Substitutions in a minibinder against glycine cleavage system H protein

The target is glycine cleavage system H protein from Coxiella burnetii.

Target sequence: MAEFPAELYYSKNHEWMRKESDETFTVGITDHAQEQLGDLVFVELPETNIHVDAGDEVAVVESVKTAADVYSPLSGKVIEINNALENEPATVNRDPYGDGWLYRITIDDEKELNDLLDADGYQTLIEAES

Starting binder sequence: SRRFERALEKYAARLRTLIVLHGLEGQEEEFIRKYVELARRLGNPRKAYRRIFDELVRYAEEHQ

Predicted complex (target, then binder):
């Protein structure tokens, strides 16, 4: 139904970000990305308290056929990871925008959000790729 | 090192799971041997795993 939640920021690498009420950001992969990968069997999450730059490889998601890097859309510090995914990676497939979140960050500079896409921009991107 | 050996075991377990999921149990010993040899040669279990992952997928596509 809602494949492009309007409140999210999107990257060209098929990550989404949600700004939380405490000013942290939750990061995951889009519904489009999980559909292209197929059912995930492993998720490799970063260590907490590490700093990442925008565009860094932060996590890995794997189906039986594809291992894909997940990039950070923004520069910041990883403060939390979704430990439930260790035992249930397919949660990413079932609920990519909810329980399937990957990690949370604080960000260095909100100006980097200007480089991200809104839902309409992301939809245009994936339609052009198809 | 202890860090190397933990990573070696972690990715070996993942590779065994993938082999079962592809229905290639008859090829397990060969894929695991290749993975371990490559990981030790490179000093990098993660990099070896990613390469053997691709080999496993190609094999599965060619034989199933």
């Amino acid at each position: 139904m809602a494949e492009f939640p309007a409140e999210l920021y999107y990257s060209k690498n098929h990550e989404w970000m949600r700004k939380e009420s405490d000013e942290t950001f939750t990061v995951g992969i889009t519904d489009h990305a999980q559909e292209q990968l197929g059912d995930l069997v492993f998720v490799e999450l970063p260590e907490t308290n590490i700093h990442v730059d925008a565009g860094d490889e932060v996590a890995v998601v794997e189906s039986v056929k594809t291992a894909a890097d997940v990039y950070s859309p923004l520069s910041g510090k990883v403060i939390e990871i979704n430990n439930a995914l260790e035992n249930e990676p397919a949660t990413v497939n079932r609920d990519p925008y909810g329980d399937g979140w990957l990690y949370r960050i604080t960000i260095d500079d909100e100006k980097e959000l200007n480089d991200l896409l809104d839902a309409d921009g992301y939809q245009t991107l994936i339609e052009a790729e198809s | 090192s202890r860090r190397f050996e933990r990573a070696l075991e972690k990715y070996a377990a993942r590779l065994r799971t993938l082999i079962v999921l592809h229905g290639l149990e008859g090829q397990e010993e060969e894929f695991i041997r290749k993975y371990v040899e490559l990981a030790r040669r490179l000093g990098n279990p993660r990099k070896a795993y990613r390469r053997i992952f691709d080999e496993l997928v190609r094999y599965a596509e060619e034989h199933q």

All structures and effects on binding described here come from computational prediction, not measurement.

What happens when the starting binder takes H22L, E25D, R46K and D54E?

Result: Predicted binding is weaker. Binder H22 packs against target V64 and hydrogen-bonds to its backbone, whereas leucine only grazes it. Binder K46 retains the salt bridge to target E44 but not D69. Positions 25 and 54 make no steady contact, and no single substitution can be blamed.

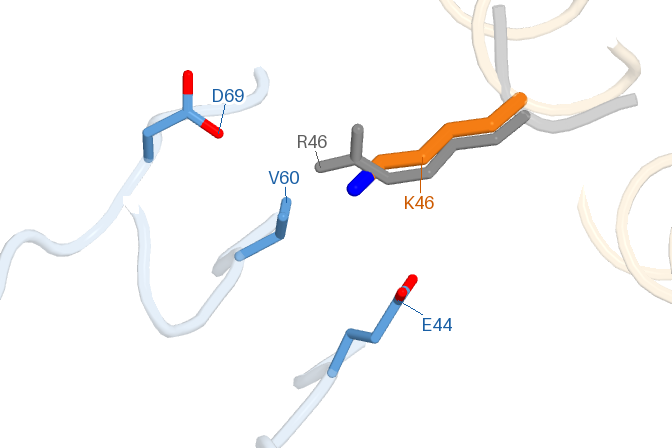
R46K near target E44, V60 and D69, with the old side chain gray, the new one orange and target residues blue. Dashes in these pictures mark polar contacts in a single prediction; the text counts only contacts that most of the models share.

How does H22N alone compare with the start?

Result: The modelled interaction gets weaker. Asparagine loses the backbone hydrogen bond and most of the packing at target V64, suggesting that histidine's hold there is useful.

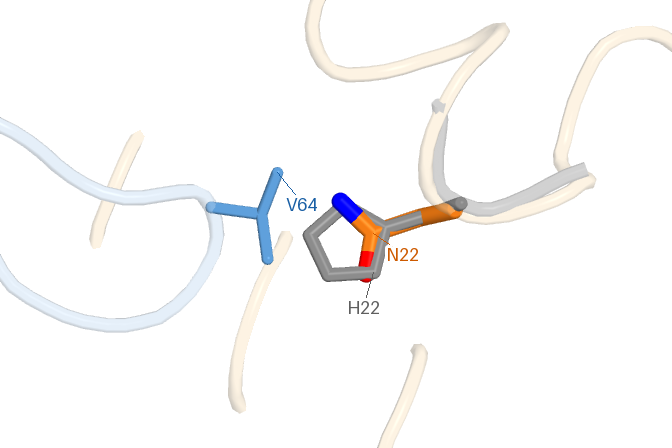
H22N beside target V64.

And H22I?

Result: This variant is less likely to bind, by the model, so the start remains the current lead. Its pose is uncertain, though isoleucine's side chain cannot supply histidine's hydrogen bond.

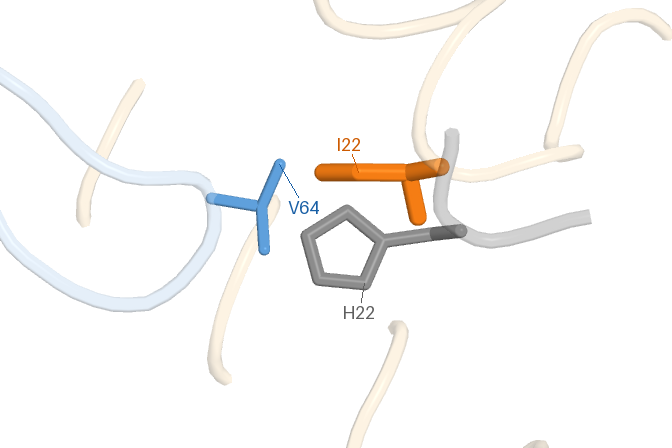
H22I beside target V64.

What do L18I and F53Y do together?

Result: Predicted binding is about the same, and neither is kept. The tyrosine adds hydrogen bonds to the backbone of target S63 and T66. However, binder position 18 loses target V64, and binder R14 loses its salt bridge to target E62. Gains and losses may cancel.

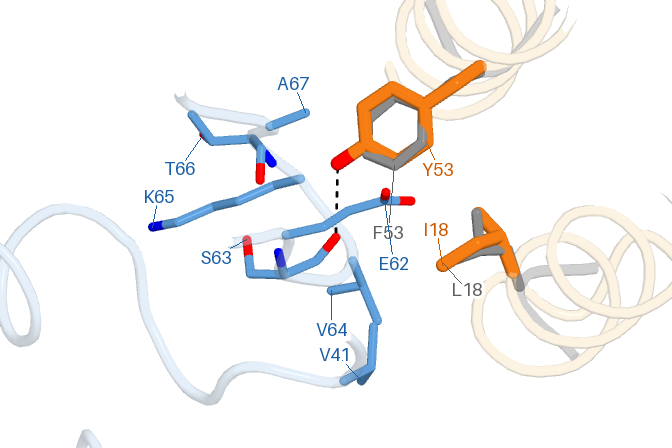
F53Y and L18I with target V41 and E62 through A67.

How does the starting binder fare with T17I and R46K?

Result: The modelled interaction gets stronger, and this variant becomes the current lead. Like threonine, isoleucine rests against target F42, but its wholly nonpolar side chain may suit the ring better. Binder K46 bridges only to target D69, while binder K10 picks up target E44 and binder L18 leaves target V64. Either substitution could account for the gain.

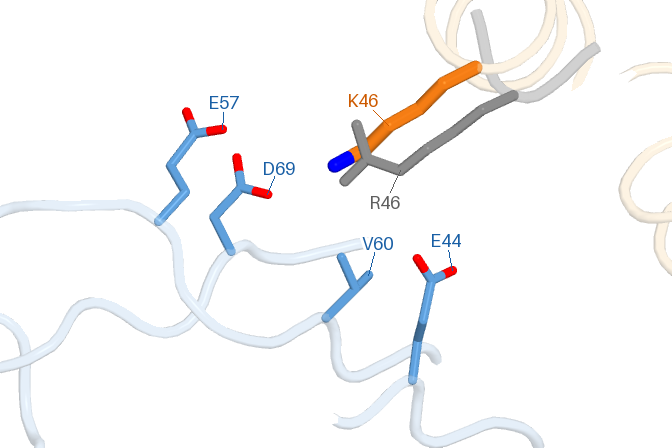
R46K near target E44, E57, V60 and D69.

What follows from adding H22N, N44D, F53R and H63N?

Result: Predicted binding is slightly stronger, and all four carry forward. Binder F53 lies against target K65, T66 and A67. Arginine keeps the A67 contact, forms a salt bridge with target E62 and hydrogen-bonds to the backbone of target S63 and V64. This polar fit plausibly offsets H22N, which is unfavorable alone and again loosens contact with V64. Binder positions 44 and 63 have no steady partner.

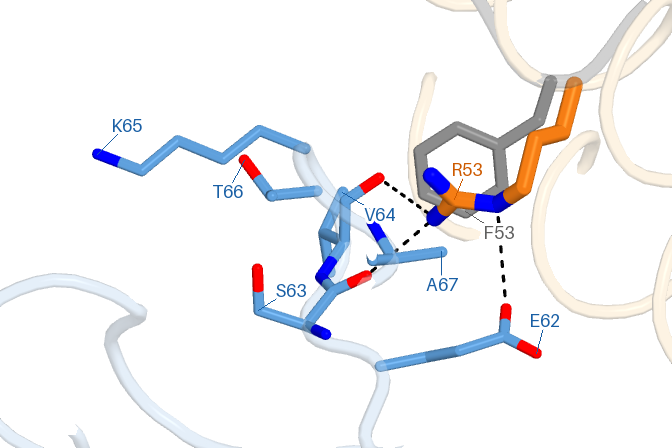
F53R alongside target E62 through A67.

Does R50K change anything?

Result: The modelled interaction weakens, so arginine stays. Lysine preserves the salt bridge to target D69 but loses packing against target A67. Binder R53 also loses A67 and its hydrogen bonds to the target backbone. Despite new contacts elsewhere, charge alone seems insufficient at position 50.

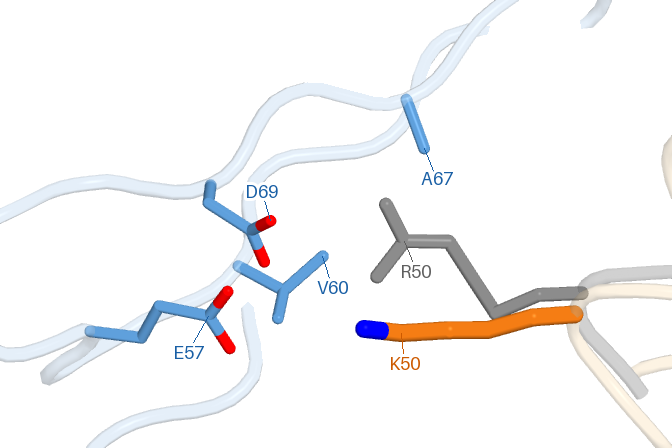
R50K near target E57, V60, A67 and D69.

What about Q27D with V57I?

Result: The model makes binding less likely, and the pair is dropped. Binder position 57 meets target K65 with either side chain, and position 27 has no lasting contact. Some contacts appear elsewhere, but binder K10 loses target E44 and binder R53 loses its hydrogen bonds to target S63 and V64, which may explain the decline.

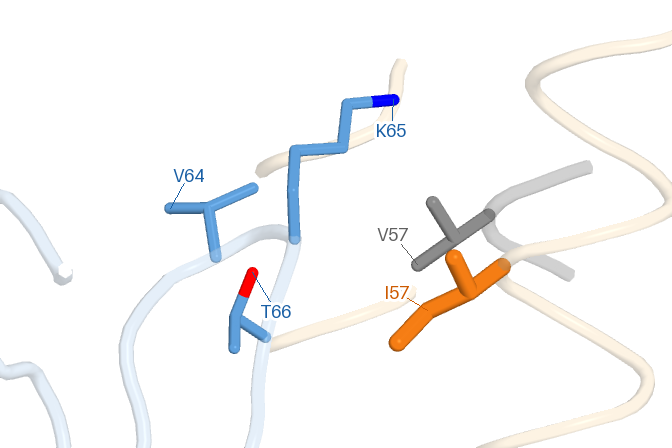
V57I beside target V64, K65 and T66.

How does the current lead respond to R14F and N22Y?

Result: Predicted binding is far weaker, and the lead stands. Binder R14 lies against target F42 and forms salt bridges with target E44 and E62, which phenylalanine cannot do. That is a plausible cost, but neither new side chain is placed reliably, and the tyrosine may contribute.

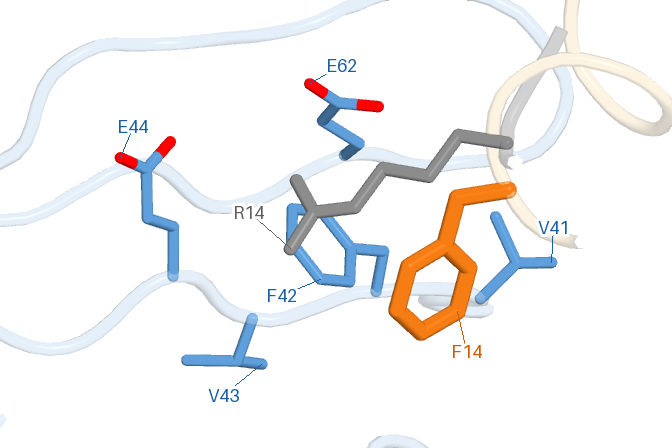
R14F with target V41 through E44 and E62.

What does D54E do by itself?

Result: The modelled interaction gets stronger, so E54 joins the current lead. Neither aspartate nor glutamate steadily touches the target, so contacts do not explain this. Glutamate's greater preference for helices might stabilize the binder's third helix.

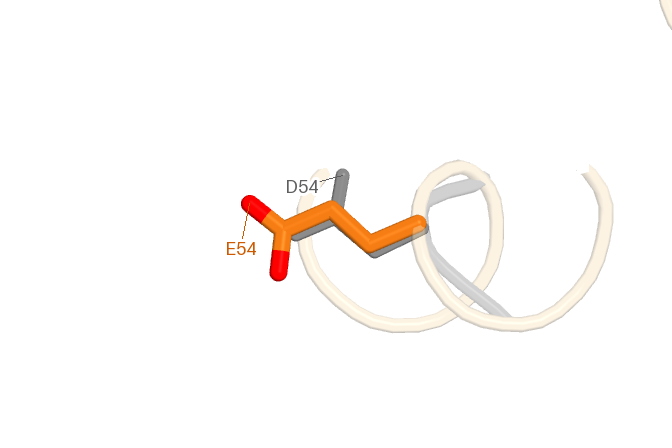
D54E, with no target residue close enough to draw.

What is the effect of Y11N with R53T?

Result: This variant is far less likely to bind, by the model, and is set aside. Binder position 11 loses its hydrogen bond to target E44. Threonine merely brushes target E62, giving up arginine's salt bridge, backbone hydrogen bonds and packing. Binder R14 also loses its bridge to E62. The polar network seems important, though the substitutions' shares are unknown.

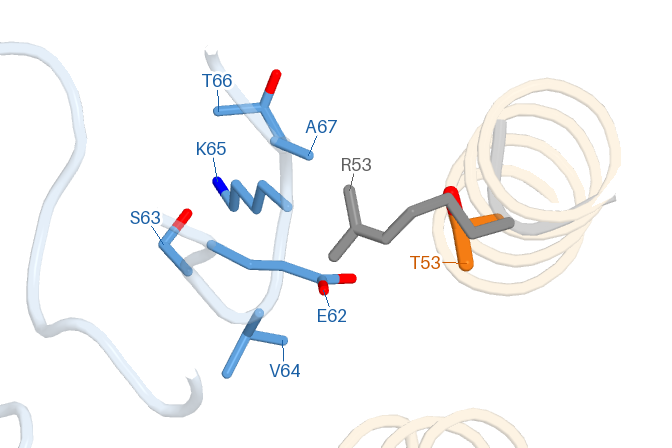
R53T alongside target E62 through A67.

Where do I17E, N22L, E29D and K46R take the design?

Result: Predicted binding is weaker, and none is kept. Binder L22 gains packing on target V64 as binder L21 loses it. Position 46 trades its bridge to target E44 for target E57 and D69, while position 29 stays uninvolved. Binder E17 still meets target F42, but a negative charge against a nonpolar ring near acidic residues may be costly.

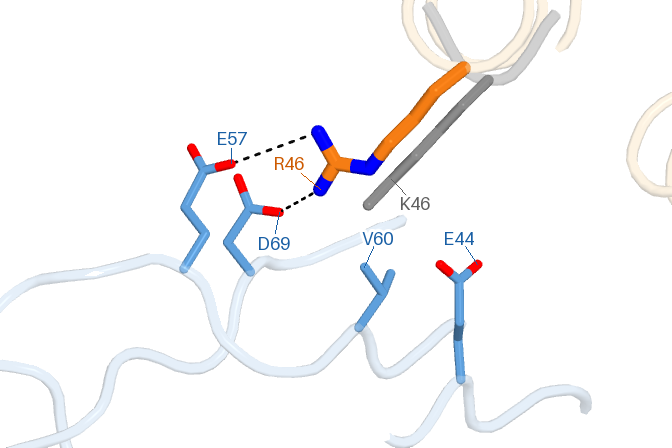
K46R near target E44, E57, V60 and D69.

What if the substitutions are E5R, I17E, L42T and D44N?

Result: The modelled interaction gets much weaker, leaving the lead unchanged. Of these binder positions, only 17 steadily contacts the target, again putting glutamate against target F42. Binder R50 also loses packing on target A67. The glutamate is a recurring suspect, but the other substitutions might disturb the binder's fold.

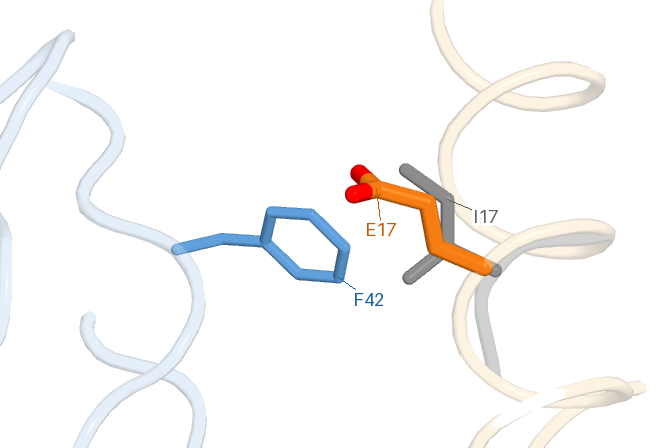
I17E beside target F42.

How does I17Y fare alone?

Result: Binding is less likely, by the model, so isoleucine stays. Tyrosine reaches target V41 as well as F42, but binder L21 loses target V64. The larger ring may disrupt neighboring packing.

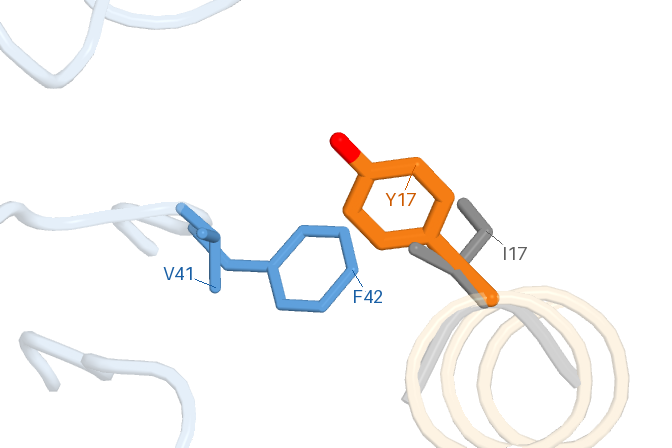
I17Y beside target V41 and F42.

What comes of pairing E5R with N22L?

Result: Predicted binding is stronger, and both are kept. Where asparagine skims target V64 and K65, leucine packs against V64, a good nonpolar match. Binder position 5 makes no steady contact before or after, so leucine is the more visible explanation, although added positive charge could also suit this acidic target.

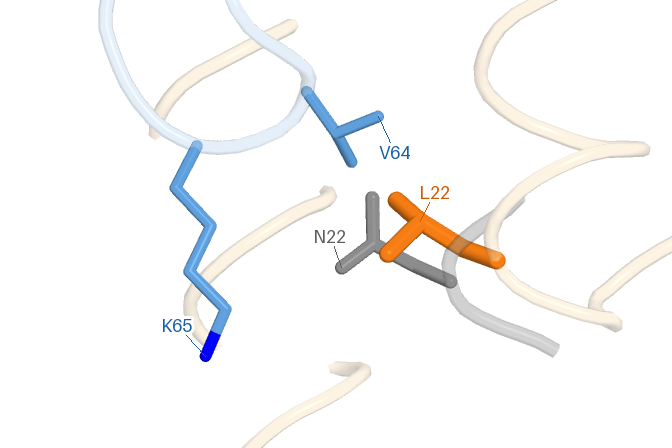
N22L beside target V64 and K65.

The best design overall carries E5R, T17I, H22L, N44D, R46K, F53R, D54E and H63N. Its predicted binding is far stronger than the start's, and its interface is modelled with confidence.

Final binder sequence: SRRFRRALEKYAARLRILIVLLGLEGQEEEFIRKYVELARRLGDPKKAYRRIREELVRYAEENQ

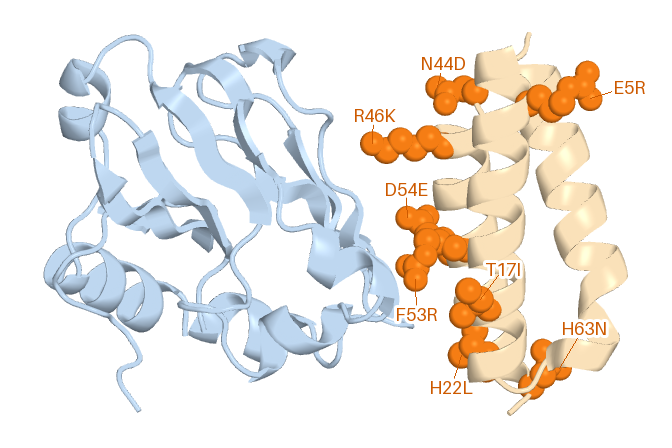
The final complex, with the target pale blue, the binder pale orange and side chains that differ from the start as orange spheres.

The predictions favor a binder that covers target V41, F42 and V64 with aliphatic side chains, here I17, L18, L21 and L22 on the first helix. Histidine also serves at position 22 in the starting context. Around that patch they favor positive charge: binder K10, R14 and K46 at target E44, binder R14 and R53 at target E62, and binder R50 at target D69. Arginine appears useful beyond its charge, packing at positions 14 and 50 and reaching the target's loop backbone from 53. Binder Y11 and Y49 add hydrogen bonds to target E44 and E62 respectively, and binder V57 rests on target K65.

The predictions disfavor tyrosine at binder position 17, lysine at 50, and replacing H22 with asparagine or isoleucine alone. Combined variants also argue, less directly, against glutamate at 17, isoleucine at 57 and removing the polar contacts of binder Y11, R14 or R53.